A binder for this site on Pontibacillus shikimate kinase had to solve two chemical problems at once: covering exposed hydrophobic side chains, and accommodating the charges around them, acidic in one area and basic in another. Every effect on binding described here, like every structure, was computed rather than measured.

The target sequence: MMNIYLIGFMGSGKSSVGKELATSLGVSFIDTDSYIEEVTQKSIPAIFAEQGEDGFRSHESDALERLSTKEAVIATGGGIIEIPENKDIMTKNGIIVYLHTNFETISKRLQEDENRPLWNQDLDKRKALYERRLPLYRQFAHYVVETDDKEVETLIHELKEVIKSS

The starting design, an 88-residue minibinder: RRRYKIEDLDEDLVDGLEKYLEKIYEKIIDGEEEFFSSDFDDDDEEFFIELYRKLKKIKKEYSDEEYKKKRKELIKEFLDFLLLLYVG

A model of the two together, with the target as the first chain:
């Protein structure tokens, strides 16, 4: 089995669905953000503090390259699609599945998790980011799986069918 | 999902993030668009400018000890915005 890359906006369930899928397939689950912190021995905030956005994006692409020989389910950060070269790295080494979740669901999940009333006035910014990234996720993806109103078991079944058909 | 609490921000990290915000502010004022990637707009610039100016105001108005306490909330806001934009 090659790698299975999960892409999608923050709150789409990449990690939770990805872990369940990996268990069902009997393979490793890897989160690129956690992998970056492990390899660099730095927290992501520290990477931004020391190296900025460019530094973080370089570590992201480097993580994809280092993971290219794995046979794993890999959950990526929501911004993985901001660097076009990442599509080539992922496509060469596996299949890309976009977990599409409606903005209403994303927004509800993020509001419940956030402790920031000030950022609620920025709902428009979150929606704008979602809308801007939506076509990028679709461009990167080999397959799209709709997540809204589905149980995890249904999602895992659909993901396994996608993997079989590839 | 990556969540960072104020207590997770040690002084060295806060210092580093403050310097990064200062660098962003300077690049915005100097008009250096190459520093900023394609997902950065005018409203984002205004947010960073306002945030940095709040830090400077607090630094002038309070003792060093009080400044270090008060800046953490603003640096936390900065970090959460970075994570939204770049990490997702």
């Amino acid at each position: 089995m090659m790698n299975i890359y999960l892409i999608g906006f923050m709150g789409s369930g990449k990690s939770s669905v990805g872990k369940e899928l990996a268990t069902s397939l009997g393979v490793s689950f890897i989160d690129t953000d956690s992998y970056i912190e492990e390899v660099t021995q730095k927290s992501i905030p520290a990477i931004f503090a020391e190296q900025g956005e460019d530094g973080f994006r370089s570590h992201e692409s480097d993580a994809l390259e280092r993971l290219s020989t794995k046979e794993a389910v890999i959950a990526t950060g929501g911004g993985i699609i901001e660097i076009p070269e990442n599509k080539d790295i992922m496509t060469k080494n596996g299949i890309i599945v976009y977990l599409h979740t409606n903005f209403e669901t994303i927004s509800k999940r993020l509001q419940e998790d956030e402790n920031r009333p000030l950022w609620n006035q920025d709902l428009d910014k979150r929606k704008a980011l979602y809308e801007r990234r939506l076509p990028l996720y679709r461009q990167f993806a080999h397959y799209v799986v709709e997540t809204d109103d589905k149980e995890v078991e249904t999602l895992i079944h659909e993901l396994k069918e996608v993997i079989k058909s590839s | 999902r990556r969540r960072y609490k104020i207590e997770d921000l040690d002084e060295d990290l806060v210092d580093g993030l403050e310097k990064y915000l200062e660098k962003i502010y300077e690049k915005i004022i100097d008009g250096e668009e190459e520093f900023f990637s394609s997902d950065f707009d005018d409203d984002d610039e205004e947010f960073f400018i306002e945030l940095y100016r709040k830090l400077k105001k607090i630094k002038k108005e309070y003792s060093d000890e009080e400044y270090k306490k008060k800046r953490k909330e603003l640096i936390k806001e900065f970090l959460d915005f970075l994570l939204l934009l770049y990490v997702g």

All swaps were in the binder, and each mutant was compared with the parent, meaning the best design at that point.

The first mutant combined L to E at position 84, in helix 3, with G to N at position 88, the C terminus. L84 had rested against target R126 and L129, while G88 only grazed target M10, G78 and R133. Predicted affinity rose, and this became the parent. E84 formed a salt bridge with target R126 and lay against M10 and W119, while N88 met target M10 and made a backbone-to-backbone hydrogen bond with G78. Pairing the arginine with a carboxylate and securing the tail could both have helped.

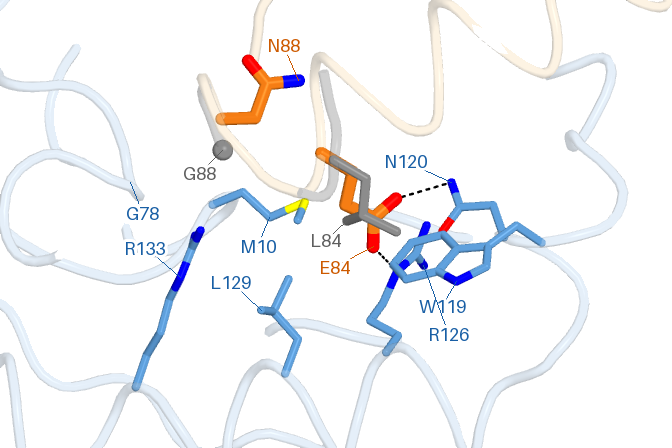
L to E at position 84 and G to N at position 88, with old side chains gray, new ones orange and target residues, including M10, G78, W119 and R126, blue. Here and below, any dashes link polar atoms that lie close in one sampled model; the text follows the consensus of the predictions, so the two can differ.

Next came L to I at position 13, in helix 1, and L to F at position 79, in helix 3. Both leucines had touched target P45, and L13 also reached target A46. The mutant outperformed the parent in silico and replaced it. I13 kept the same partners, whereas F79 spread across target I44, P45 and F48. Fuller coverage of that hydrophobic patch seemed the likely reason, although neither swap was tested alone.

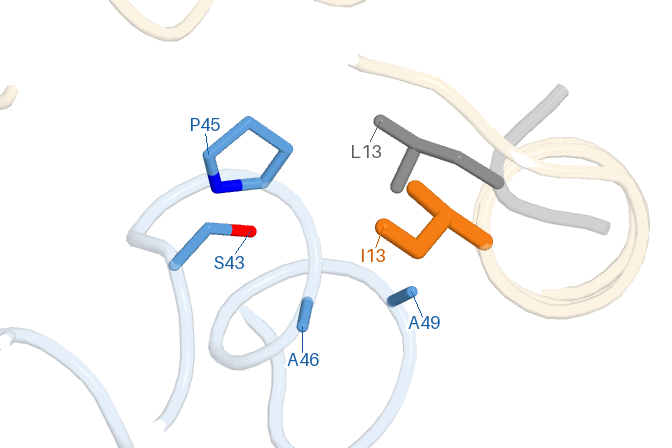
L to I at position 13, beside target S43, P45, A46 and A49.

E to A at position 18 was paired with D to I at position 39. E18, in helix 1, had no lasting target contact, and loop residue D39 formed a salt bridge with target R132 while sitting near the like-charged E82. Predicted affinity hardly moved, so the parent stayed. I39 leaned on target R132, and removing an attraction and a repulsion together may have evened out.

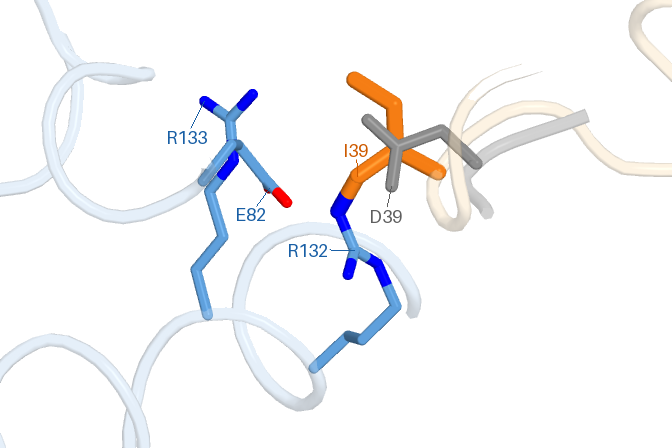
D to I at position 39, with target E82, R132 and R133.

Another mutant carried L to F at position 9 and D to T at position 44. L9 had touched target P45 from a loop, and D44, in helix 2, had paired with target K125. The swaps were expected to leave affinity about the same and were not kept. The larger F9 still reached only target P45, and T44 made no steady contact, suggesting that the lost salt bridge contributed little.

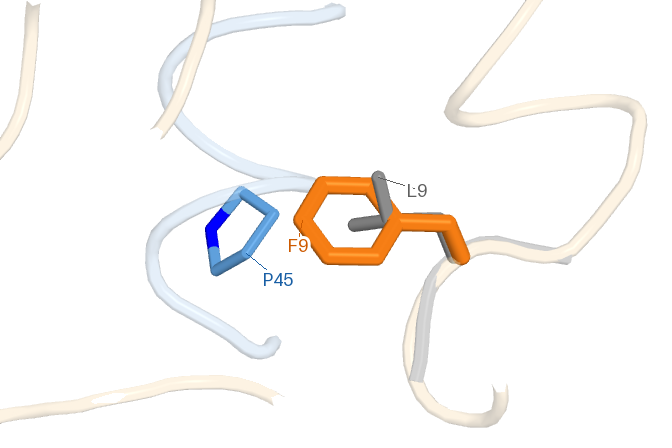
L to F at position 9, next to target P45.

L to F at position 17 came with E to M at position 84. In the parent, L17 lay in helix 1 against target F48 and A49, and E84 against target M10 and W119. This mutant was predicted to bind far more weakly and was dropped. F17 added target P45 to its contacts, M84 touched target M10 and R126, and binder R1 and R2 each lost a salt bridge. The ring may have crowded the patch, or target R126 may have needed an acidic neighbor, but the two effects could not be separated.

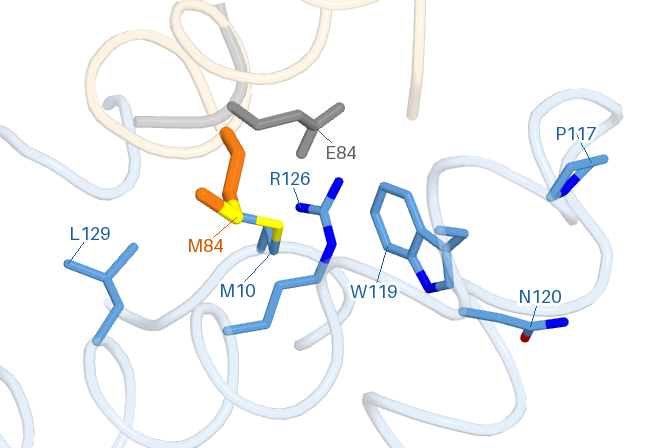
E to M at position 84, among target M10, W119, R126 and L129.

Two tyrosines were then tried: R to Y at position 2 and V to Y at position 87. R2, in the N-terminal loop, had formed salt bridges with target D31, D33 and E37 and a hydrogen bond with S34. V87, in helix 3, had nestled among target I44, F48 and F56, its backbone bonded to G78. Predicted affinity fell sharply, and the parent stood. The mutant could not be placed reliably on the target, so there were no new contacts to read. Lost charge pairing and an overfilled valine pocket were both plausible causes.

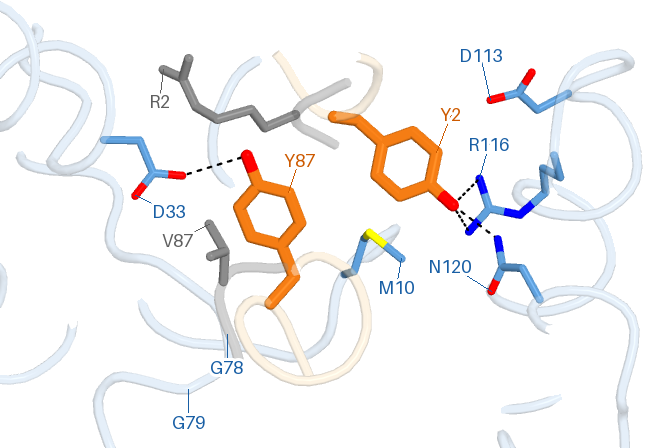
V to Y at position 87 and R to Y at position 2, with target residues including M10, D33, G78 and G79.

Within helix 3, F to V at position 81 accompanied Y to F at position 86. F81 had contacted target W119, while Y86 lay against target F48 and E53 and made a backbone hydrogen bond to R57. The pair was expected to enhance affinity and was carried forward. Both new residues kept those contacts, and binder D44 and F47, in helix 2, now reached target W119. A smaller residue at 81 perhaps let that helix approach the tryptophan, though losing the hydroxyl at 86 could also have mattered.

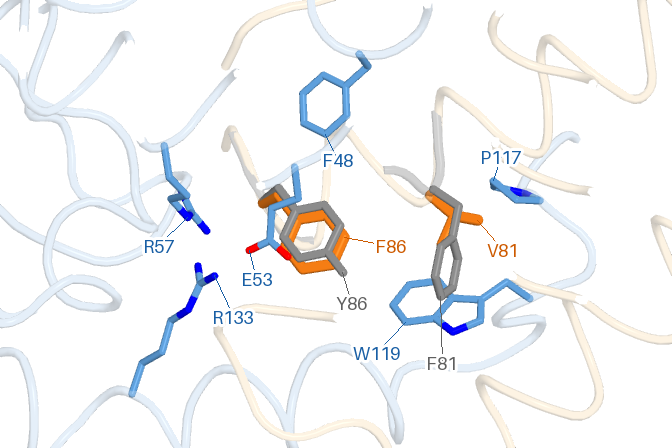
Y to F at position 86 and F to V at position 81, near target F48, E53, R57 and W119.

That parent received R to K at position 2 and F to R at position 35. R2 had paired with target D31 and E37, and loop residue F35 had no regular partner. The mutant performed about like the parent in silico and was set aside. K2 held on to target E37 and S34 but not D31, and R35 found nothing steady. Either cation appeared to serve at this acidic patch.

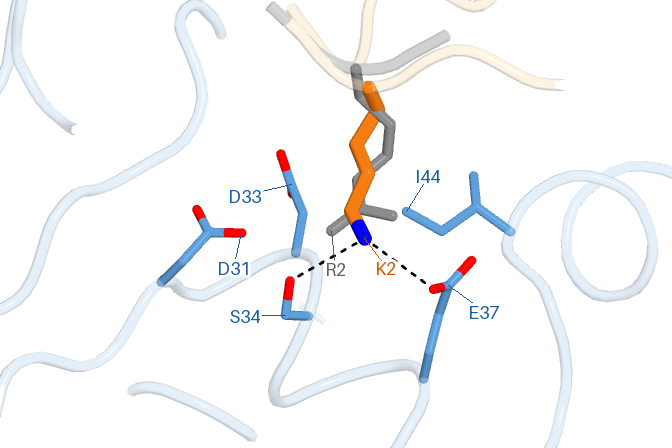
R to K at position 2, facing target D31, D33, S34 and E37.

R to K at position 3 was combined with D to I at position 39. R3 had made no persistent contact, and D39 by now only brushed target R132. Predicted affinity stayed level, and neither swap was retained. K3 gained a salt bridge to target D113, while I39 skimmed target E53 and R132. An ion pair on a flexible loop often gains little over solvation by water, which may have applied here.

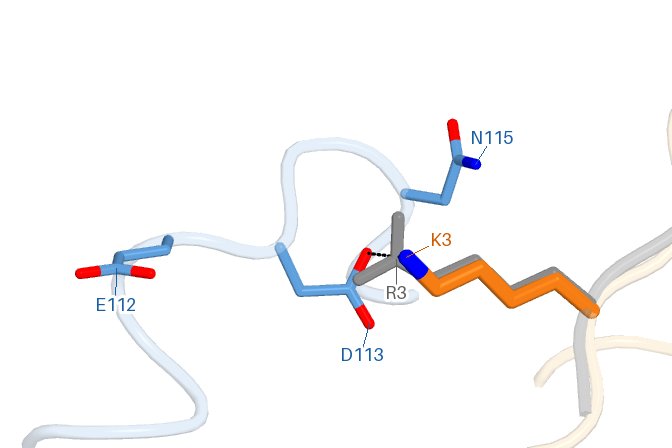
R to K at position 3, alongside target E112, D113 and N115.

The lysines were also tried together, as R to K at position 2 and R to K at position 3. R2 had engaged the acidic patch around target E37, whereas R3 had been largely free. Binding was predicted to be about as tight as before, leaving the parent in place. K2 again paired with target E37 and K3 with target D113, supporting the idea that the extra bridge added little.

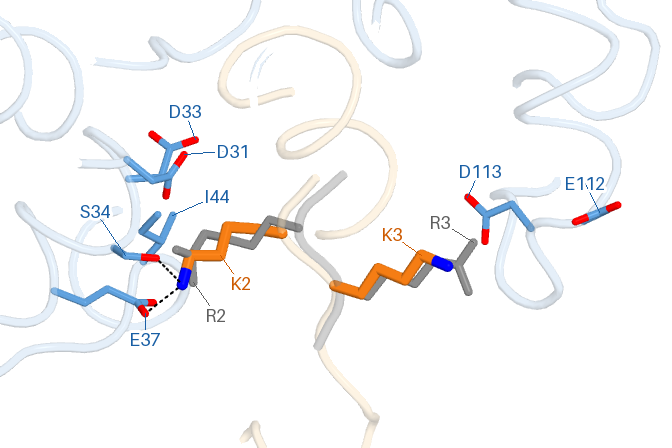
R to K at positions 2 and 3, with target residues including D31, S34, E37 and D113.

D to I at position 39 and D to T at position 44 removed two negative charges. D39 had lightly touched target R132, and D44 had a hydrogen bond to target W119 and a salt bridge to K125. Modelled affinity was essentially unchanged, as was the choice of parent. I39 remained peripheral, and T44 preserved the hydrogen bond without the salt bridge. Neither charge seemed essential.

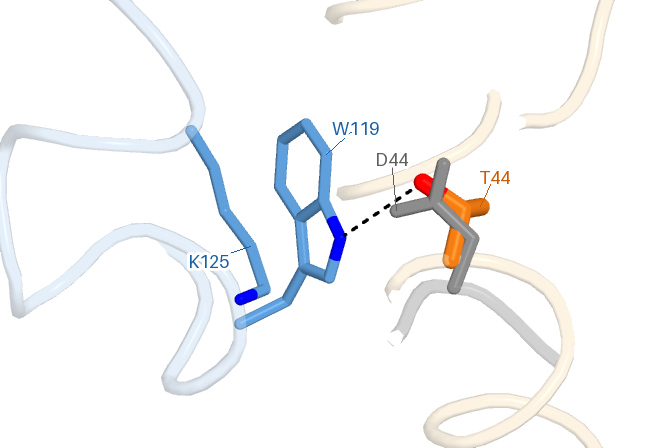
D to T at position 44, with target W119 and K125.

I to S at position 13 went in with N to T at position 88. I13 had covered target P45 and A46, and N88 had engaged target M10 and the G78 backbone. The mutant underperformed by a wide margin in silico and was discarded. T88 kept both interactions, but S13 made only glancing contact with target P45, A46 and A49. That pointed to lost hydrophobic packing at 13, without clearing the threonine.

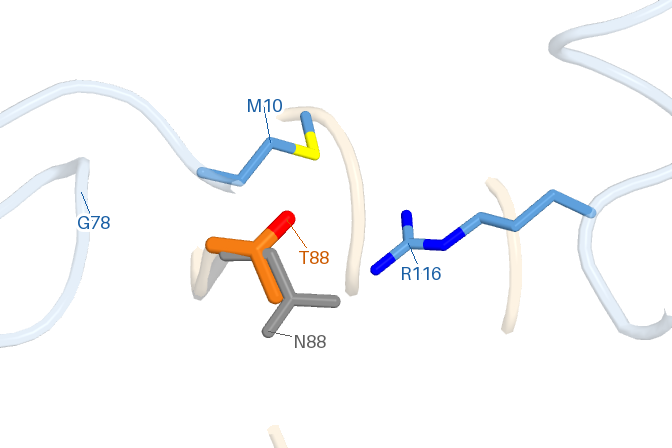
N to T at position 88, near target M10, G78 and R116.

Two charge reversals followed, D to K at position 43 and E to R at position 84. D43, in helix 2, had scarcely reached target K125, while E84 had its salt bridge to target R126. These swaps were expected to reduce affinity and were not adopted. K43 lay against target K125, and R84 gained a hydrogen bond to target N120 but sat close to R126. Repulsion from this basic surface probably outweighed the added contacts.

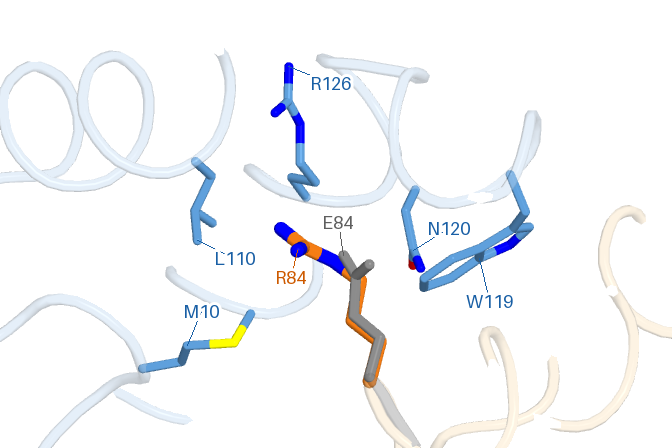
E to R at position 84, among target M10, W119, N120 and R126.

R to Y at position 1 was joined by F to Q at position 86. R1 had touched target M10 and L110, with its charge near R126, and F86 had rested on target F48 and E53. Predicted affinity held roughly steady, so the parent was retained. Both replacements kept their packing partners, with Y1 adding a hydrogen bond to target D113 and Q86 one to target E53, while binder D44 lost its bond to target W119. Position 86 apparently did not require a ring, unless the swaps offset each other.

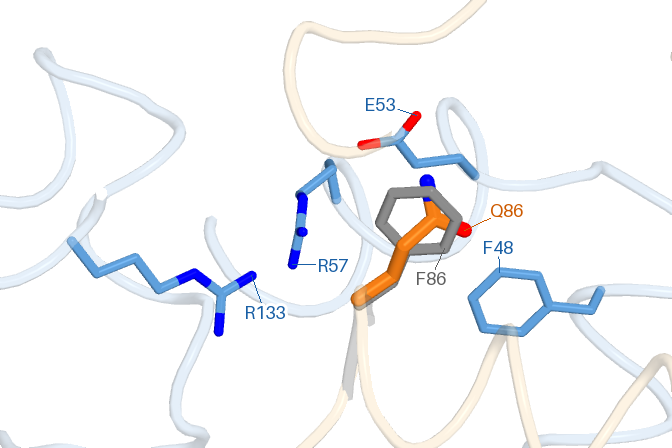
F to Q at position 86, beside target F48, E53, R57 and R133.

A further mutant had Y to A at position 4 and N to Y at position 88. Loop residue Y4 had hydrogen-bonded to target E37 and covered I44 and P45, while N88 sat at target M10 and G78. Computed affinity dropped steeply, and the swaps were rejected. A4 lost steady contact with the target, and binder R2 lost its bridge to target E37. Y88 kept its partners and added a backbone bond to target G79, so a loosened N-terminal loop seemed the likelier cause, though bulk at 88 remained a suspect.

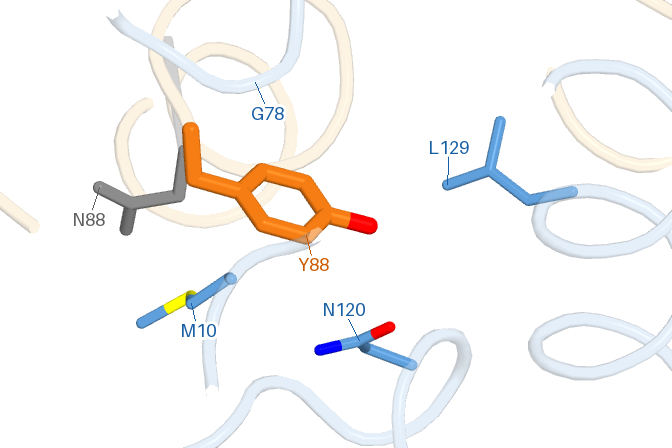
N to Y at position 88, with target M10, G78, N120 and L129.

L to M at position 17 was tested with L to S at position 82, in helix 3. Both leucines had pressed against target F48, and L17 also against target A49. The mutant was predicted to bind much more weakly and was not kept. No dependable bound arrangement emerged, so contacts could not explain the result. Putting a small polar serine beside target F48 may have undermined the hydrophobic cluster, as might the more flexible methionine.

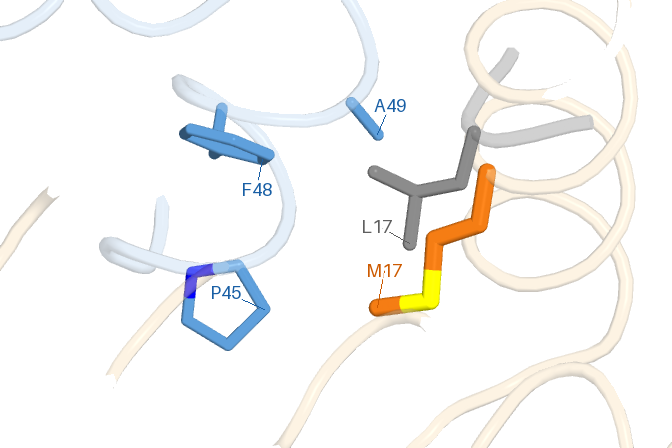
L to M at position 17, near target P45, F48 and A49.

The best design overall was the seventh mutant, which had accumulated I13, F79, V81, E84, F86 and N88. It was predicted to bind far more tightly than the starting design, with a confidently modelled interface.

Its sequence: RRRYKIEDLDEDIVDGLEKYLEKIYEKIIDGEEEFFSSDFDDDDEEFFIELYRKLKKIKKEYSDEEYKKKRKELIKEFFDVLLELFVN

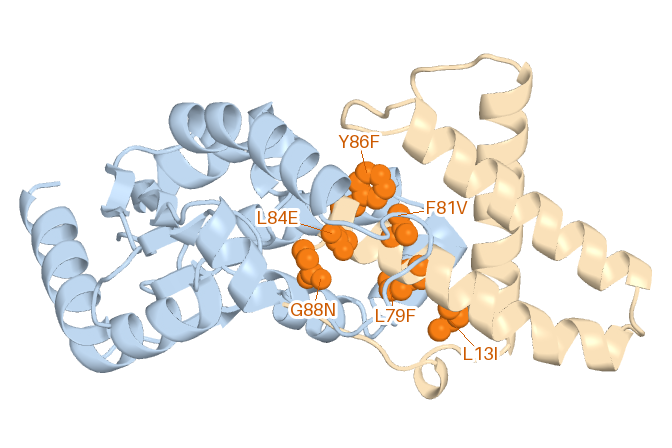
The whole final complex, with the target pale blue, the binder pale orange and side chains that differ from the start as orange spheres.

The predictions favored thorough hydrophobic coverage of target I44, P45 and F48, supplied by aromatic residues at binder positions 4 and 79 and aliphatic ones at 13, 17, 82 and 87. Around that core they favored matched charges, with arginine or lysine at binder position 2 facing target E37 and glutamate at 84 facing target R126. The best design also bonded the backbone of positions 87 and 88 to target G78 and placed a compact valine at 81 against target W119. Binder positions 1, 3, 9, 39, 44 and 86 appeared more forgiving. With the caveat that every swap came in a pair, the changes to avoid were small or polar residues at 4, 13 and 82, bulky rings at 17 and 87, loss of the positive charge at 2, and a neutral or positive side chain at 84.